# Minibinder mutations against the Halobacteria divalent cation tolerance protein

The target is the divalent cation tolerance protein from Halobacteria, possibly a single domain of it.

Target sequence: MGRSTRSPNPKSKQTQLRRQVIATCHERCAGLFAVSAVSDSVPTVYITVPPADADVIAETLVDERLAACVNRLSTTSTYRWEGEIHHDDEIVLLAKTTDSAYDALVDRVESLHPHDVPCIERFDEADVLESFATWRAETVD

Starting binder sequence: GREELRRLREELARLREAGAEPTRRARAEYRYGLFIEAKGDKASPKQRRNAERDLRKAIEEAEERLREQQ

All structures and binding changes described here are computational predictions, unconfirmed by measurement.

## Step 1: Tyr30Leu

Summary for Tyr30Leu: a predicted setback. Tyr30, on the binder's second helix, only grazes the target's Glu59, yet with leucine the model cannot place the binder reliably. So light a contact does not explain the loss. The starting design stays.

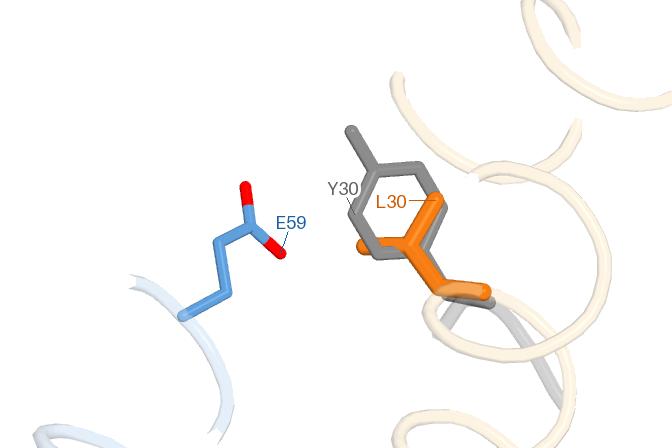
Tyr30Leu beside the target's Glu59, with the old side chain in gray, the new one in orange and target residues in blue. In every panel, a dashed line is a polar contact in that particular model; the discussion ignores those that don't recur across predictions.

## Step 2: Gln47Arg

The model says Gln47Arg weakens the interface. Gln47, on the binder's third helix, hydrogen-bonds to the target's Asp53 and Leu112 backbone and rests against Pro114. Arginine leaves the binding geometry uncertain and is dropped. It could in principle pair with the aspartate, but probably fits poorly where glutamine's neutral amide links two parts of the target.

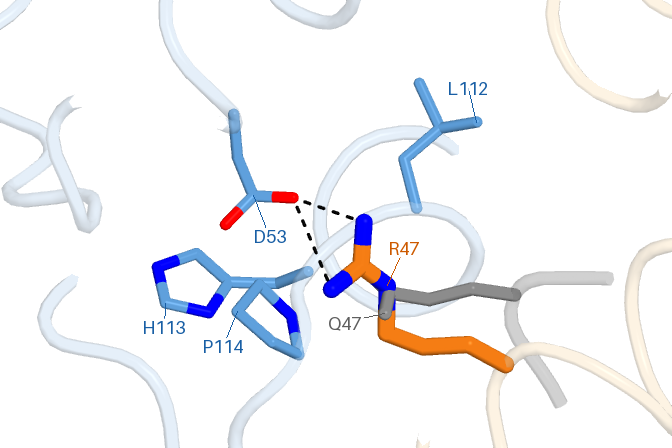
Gln47Arg with the target's Asp53, Leu112, His113 and Pro114.

## Step 3: Tyr30Asn + Lys39Leu + Asp54Ala

Placed in the starting design, Tyr30Asn + Lys39Leu + Asp54Ala shifts predicted binding unfavorably. The set removes salt bridges from binder Lys39 to target Asp53 and from binder Asp54 to target Arg108, along with the tyrosine. No dependable arrangement emerges, and the blame cannot be divided. None is kept.

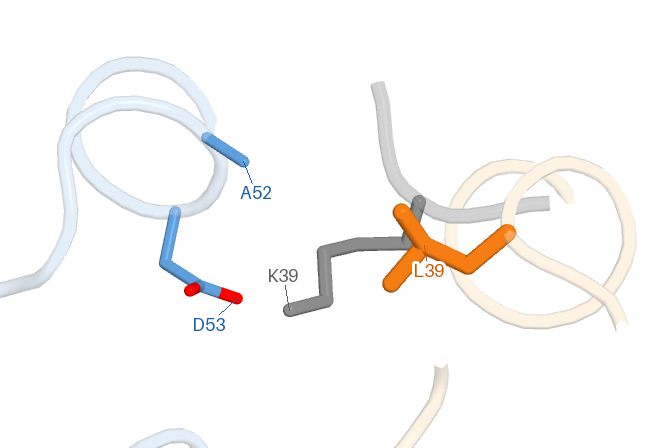
Lys39Leu with the target's Ala52 and Asp53.

## Step 4: Arg31Trp + Lys39Glu + Arg53Asn

Summary for Arg31Trp + Lys39Glu + Arg53Asn: a computed setback. Binder Arg31 had formed salt bridges with the target's Asp63 and Glu64, which tryptophan cannot do. Glutamate at 39 would face the like-charged target Asp53. These costs may outweigh any relief from removing binder Arg53 near the target's Arg108, but the model finds no trustworthy complex to inspect. The set is discarded.

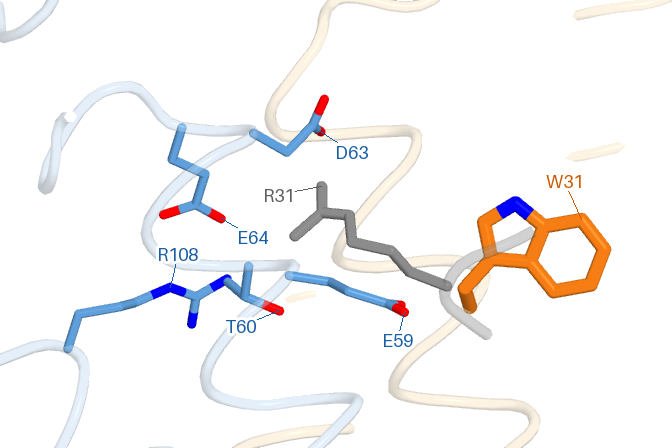
Arg31Trp with the target's Glu59, Thr60, Asp63, Glu64 and Arg108.

## Step 5: Arg31Thr

The model says Arg31Thr leaves the interface about as strong as before. Threonine gives up the salt bridges but touches the target's Thr60, hydrogen-bonds to Glu64 and removes a positive charge near Arg108. Binder Arg27 loses its hold on target Asp63, while binder Tyr30 gains contacts with target Glu59 and Asp63. The changes apparently cancel, so arginine is not essential here, though it stays.

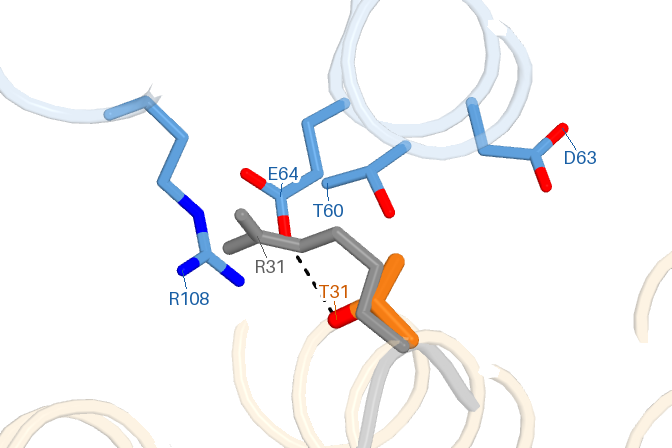
Arg31Thr with the target's Thr60, Asp63, Glu64 and Arg108, the old binder laid onto the new pose.

## Step 6: Ala28Ile

Placed in the starting design, Ala28Ile shifts predicted binding very favorably. Alanine, on the binder's second helix, has no lasting target contact, whereas isoleucine lies against the target's Asp63 and Glu64. Even acidic residues offer carbon atoms for a hydrophobic side chain to cover.

The binder also repositions. Its Glu29 forms a salt bridge with target Arg108, though close to the like-charged Glu64, and its Tyr32 meets target Val56. Binder Arg27 and Arg31 lose some packing. The gain probably reflects this new seating as well as isoleucine's own contacts. This becomes the best design so far.

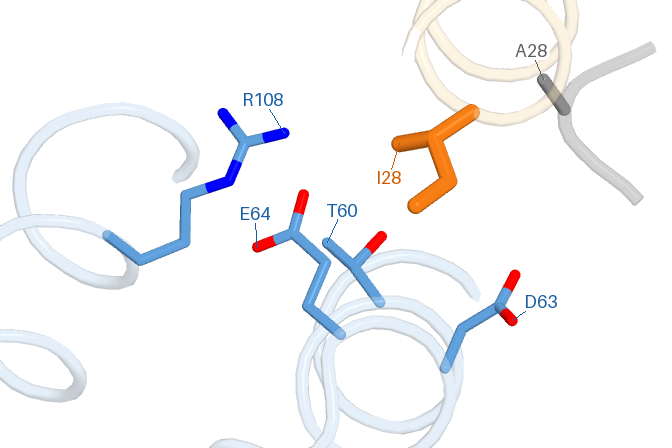
Ala28Ile with the target's Thr60, Asp63, Glu64 and Arg108.

## Step 7: Glu29Gln + Ser44Tyr

Summary for Glu29Gln + Ser44Tyr: a large predicted setback. Glutamine removes the charge that pairs with the target's Arg108. Ser44, in a binder loop, had nestled against target Pro114 and hydrogen-bonded to its backbone, and tyrosine may be too bulky there. The variant's placement is uncertain, either mutation could be responsible, and both are dropped.

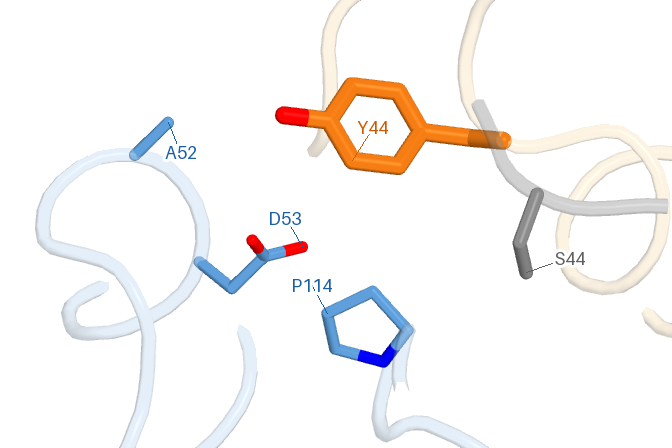
Ser44Tyr with the target's Ala52, Asp53 and Pro114, the variant laid onto the earlier design's pose.

## Step 8: Arg31Ile + Phe35Ala + Lys46His

The model says Arg31Ile + Phe35Ala + Lys46His greatly weakens the interface. The replaced residues supplied a salt bridge to the target's Asp63 (Arg31), cover for Ala52, Asp53 and Val56 (Phe35), and hydrogen bonds to the backbone of Glu110, His113 and His115 (Lys46). Histidine lacks lysine's reach and is usually uncharged. No reliable complex forms, perhaps because several anchors go at once, and the set is rejected.

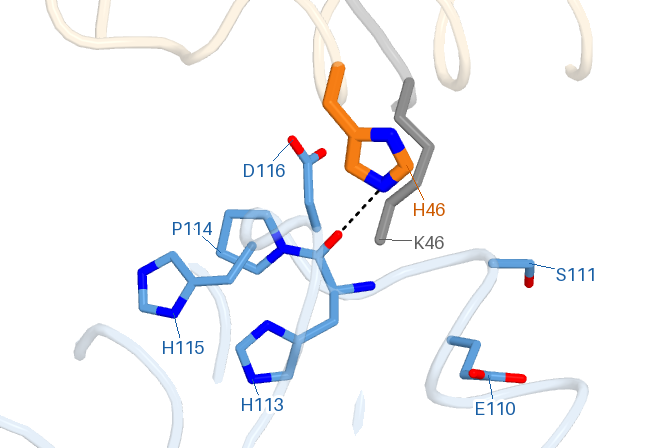
Lys46His with target residues including Glu110, His113 and His115.

## Step 9: Phe35Tyr + Arg53Gln

Placed in the best design so far, Phe35Tyr + Arg53Gln shifts predicted binding very unfavorably. Tyrosine's added hydroxyl might crowd the target's Ala52, Asp53 and Val56, while binder Arg53 had only brushed target Ser111. With no settled geometry and neither mutation tested alone, the cause stays open. Neither is kept.

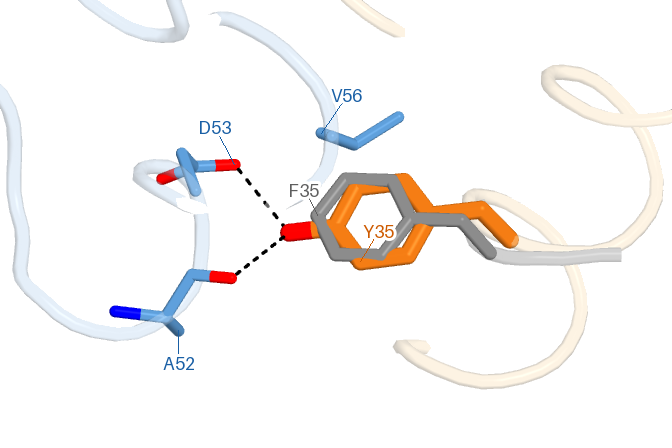
Phe35Tyr with the target's Ala52, Asp53 and Val56.

## Step 10: Ser44Ala + Asp54Trp

Summary for Ser44Ala + Asp54Trp: a predicted improvement. Alanine loses serine's hydrogen bond but stays against the target's Pro114. Tryptophan, on the binder's third helix, trades a salt bridge with target Arg108 for broad contact with Arg108, Ser111 and Leu112. Binder Ile28 also reaches target Thr60, and binder Glu29 packs against Arg108. Burying surface under the large ring is a plausible source of the gain, but neither mutation is isolated. Both carry forward.

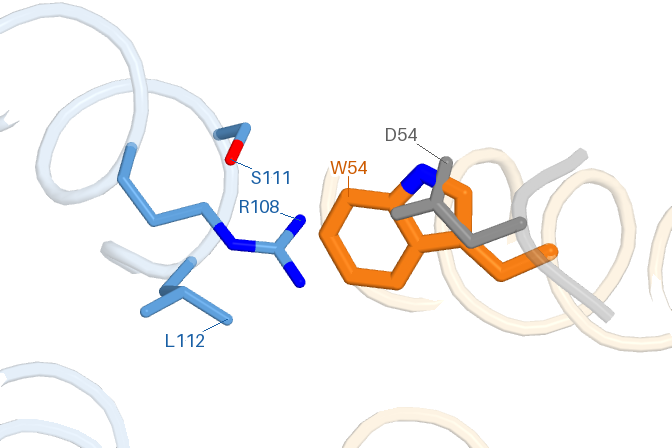
Asp54Trp with the target's Arg108, Ser111 and Leu112.

## Step 11: Phe35His

The model says Phe35His leaves binding roughly unchanged. Histidine keeps a ring against the target's Val56 and exchanges packing against Ala52 and Asp53 for a hydrogen bond to Asp53. This looks like an even trade at a partly greasy, partly acidic spot. Phenylalanine stays in the best design so far.

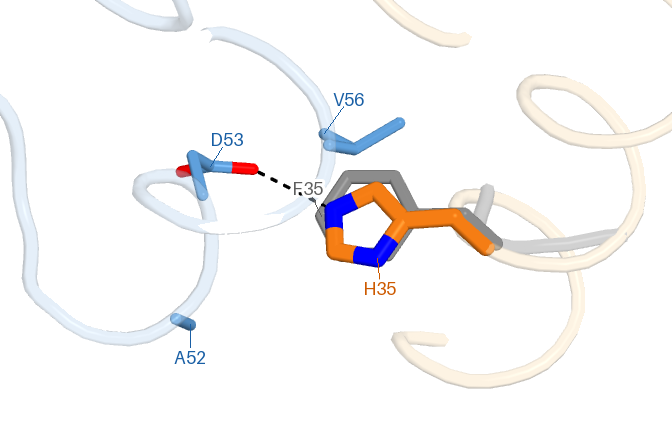
Phe35His with the target's Ala52, Asp53 and Val56.

## Step 12: Gln47Thr

Placed in the best design so far, Gln47Thr shifts predicted binding unfavorably. The hydrogen bonds to the target's Asp53 and Leu112 disappear, and threonine merely skims target Ser111 through Pro114. It seems too short to span the gap. Together with the arginine result, this suggests a need for glutamine's particular length and polarity, and Gln47 stays.

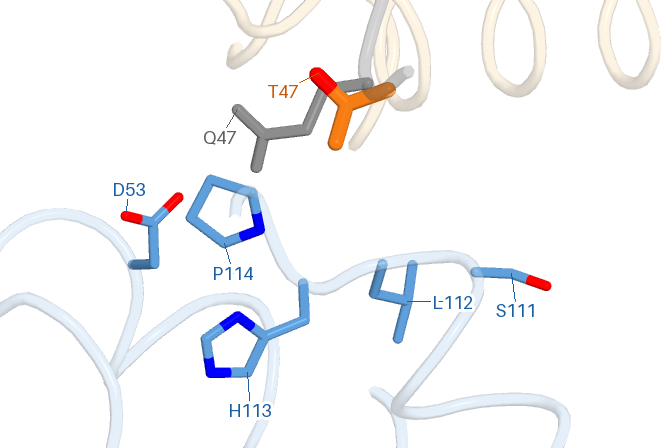
Gln47Thr with the target's Asp53, Ser111, Leu112, His113 and Pro114.

## Step 13: Arg16Trp + Arg25Gln + Phe35His

Summary for Arg16Trp + Arg25Gln + Phe35His: a computed improvement. Position 16, on the binder's first helix, has no stable target contact before or after. Gln25, on the second helix, removes a positive charge near the target's Arg108 and hydrogen-bonds to Glu64. His35 again bonds to target Asp53. Binder Arg31 gains a salt bridge to target Glu59, while binder Glu29 loses its packing against Arg108.

Since Phe35His alone was neutral, Gln25 is the likeliest contributor, though Trp16 or a joint effect cannot be excluded. All three carry forward.

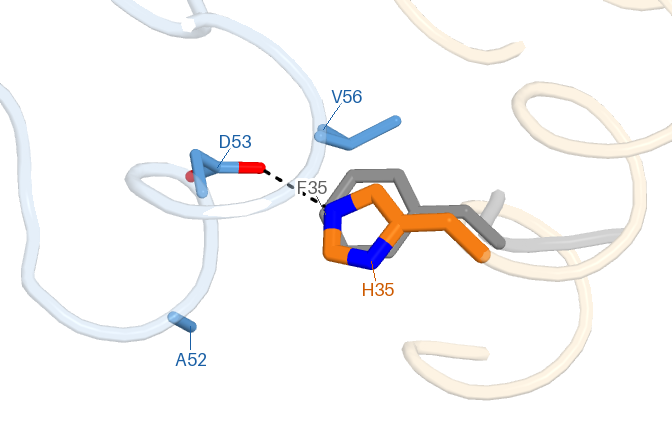
Phe35His with the target's Ala52, Asp53 and Val56.

## Step 14: Arg31Tyr + Gln47Lys

The model says Arg31Tyr + Gln47Lys sharply weakens the interface. Tyrosine cannot maintain salt bridges to the target's Glu59 and Asp63, and lysine replaces the amide linking target Asp53 and Leu112. The binder no longer docks convincingly. Earlier losses at position 47 cast suspicion on lysine, but tyrosine may contribute. Both are discarded.

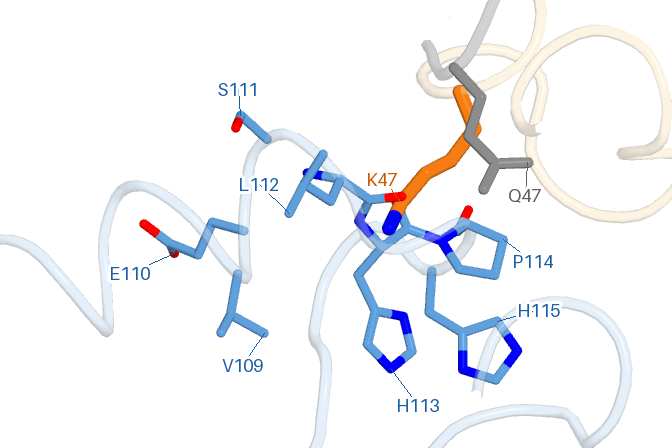
Gln47Lys with the target's Val109 through His115, the variant laid onto the earlier design's pose.

## Step 15: Gln25Leu + Lys39Arg

Placed in the best design so far, Gln25Leu + Lys39Arg shifts predicted binding unfavorably. Leucine loses the hydrogen bond to the target's Glu64 and makes only glancing contact with Glu64 and Arg108. Arginine keeps lysine's charge but rests against target Ala52 instead of pairing with Asp53. A new hydrogen bond from binder Arg24 to the target's Asp63 backbone apparently cannot compensate. The pair is dropped.

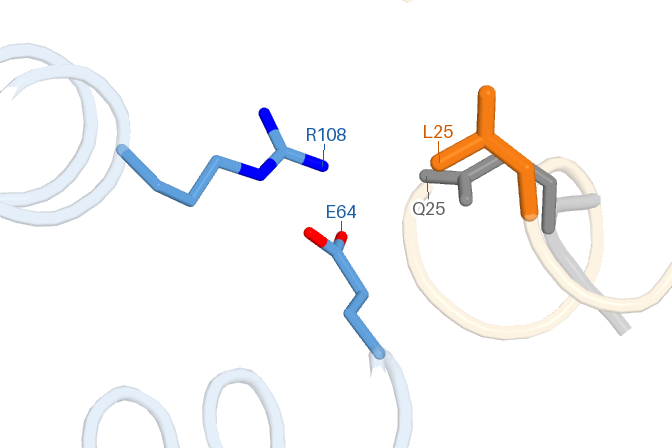
Gln25Leu with the target's Glu64 and Arg108.

## Step 16: Arg49Glu

Summary for Arg49Glu: a neutral change in the prediction. Neither residue at this position on the binder's third helix holds a target contact, which probably explains why reversing the charge matters so little. Arg49 stays.

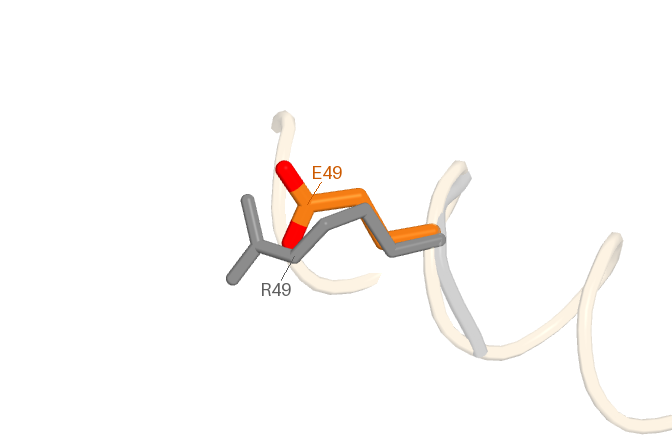
Arg49Glu, with no target residue near enough to be drawn.

## The resulting design

The best design overall comes from step 13 and carries Arg16Trp + Arg25Gln + Ala28Ile + Phe35His + Ser44Ala + Asp54Trp. Its interface is modelled with confidence, and its predicted binding is far better than the start's.

Final binder sequence: GREELRRLREELARLWEAGAEPTRQARIEYRYGLHIEAKGDKAAPKQRRNAERWLRKAIEEAEERLREQQ

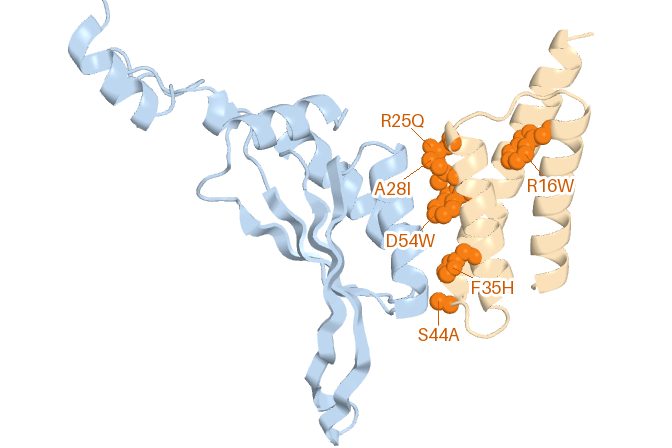
The final complex, with the target in pale blue, the binder in pale orange and side chains that differ from the start as orange spheres.

## What the predictions favor against this target

Along the target's acidic helix, from Ala52 to Glu64, the predictions favor hydrophobic packing among polar partners. Binder Ile28 against target Asp63 and Glu64 is the clearest single gain. Binder Tyr32 and a histidine or phenylalanine at 35 cover target Val56. Binder Gln25 hydrogen-bonds to target Glu64, while Arg31 pairs with target Glu59 and Asp63, and Lys39 with target Asp53.

Around the target's Arg108 to His115, the favored design places an acid at binder position 29 beside Arg108, a large aromatic at 54 over Arg108, Ser111 and Leu112, and a small residue at 44 against Pro114. Binder Lys46, Gln47 and Asn50 hydrogen-bond to the target's backbone. Several of these preferences rest on combined mutations or contacts alone, so they are tentative.

Above all, the predictions argue against replacing binder Gln47, whether with a shorter or a positively charged side chain. More tentatively, they discourage bulk at 44, tyrosine or alanine at 35, replacing Lys39, positive charge near the target's Arg108, and removing several polar anchors together.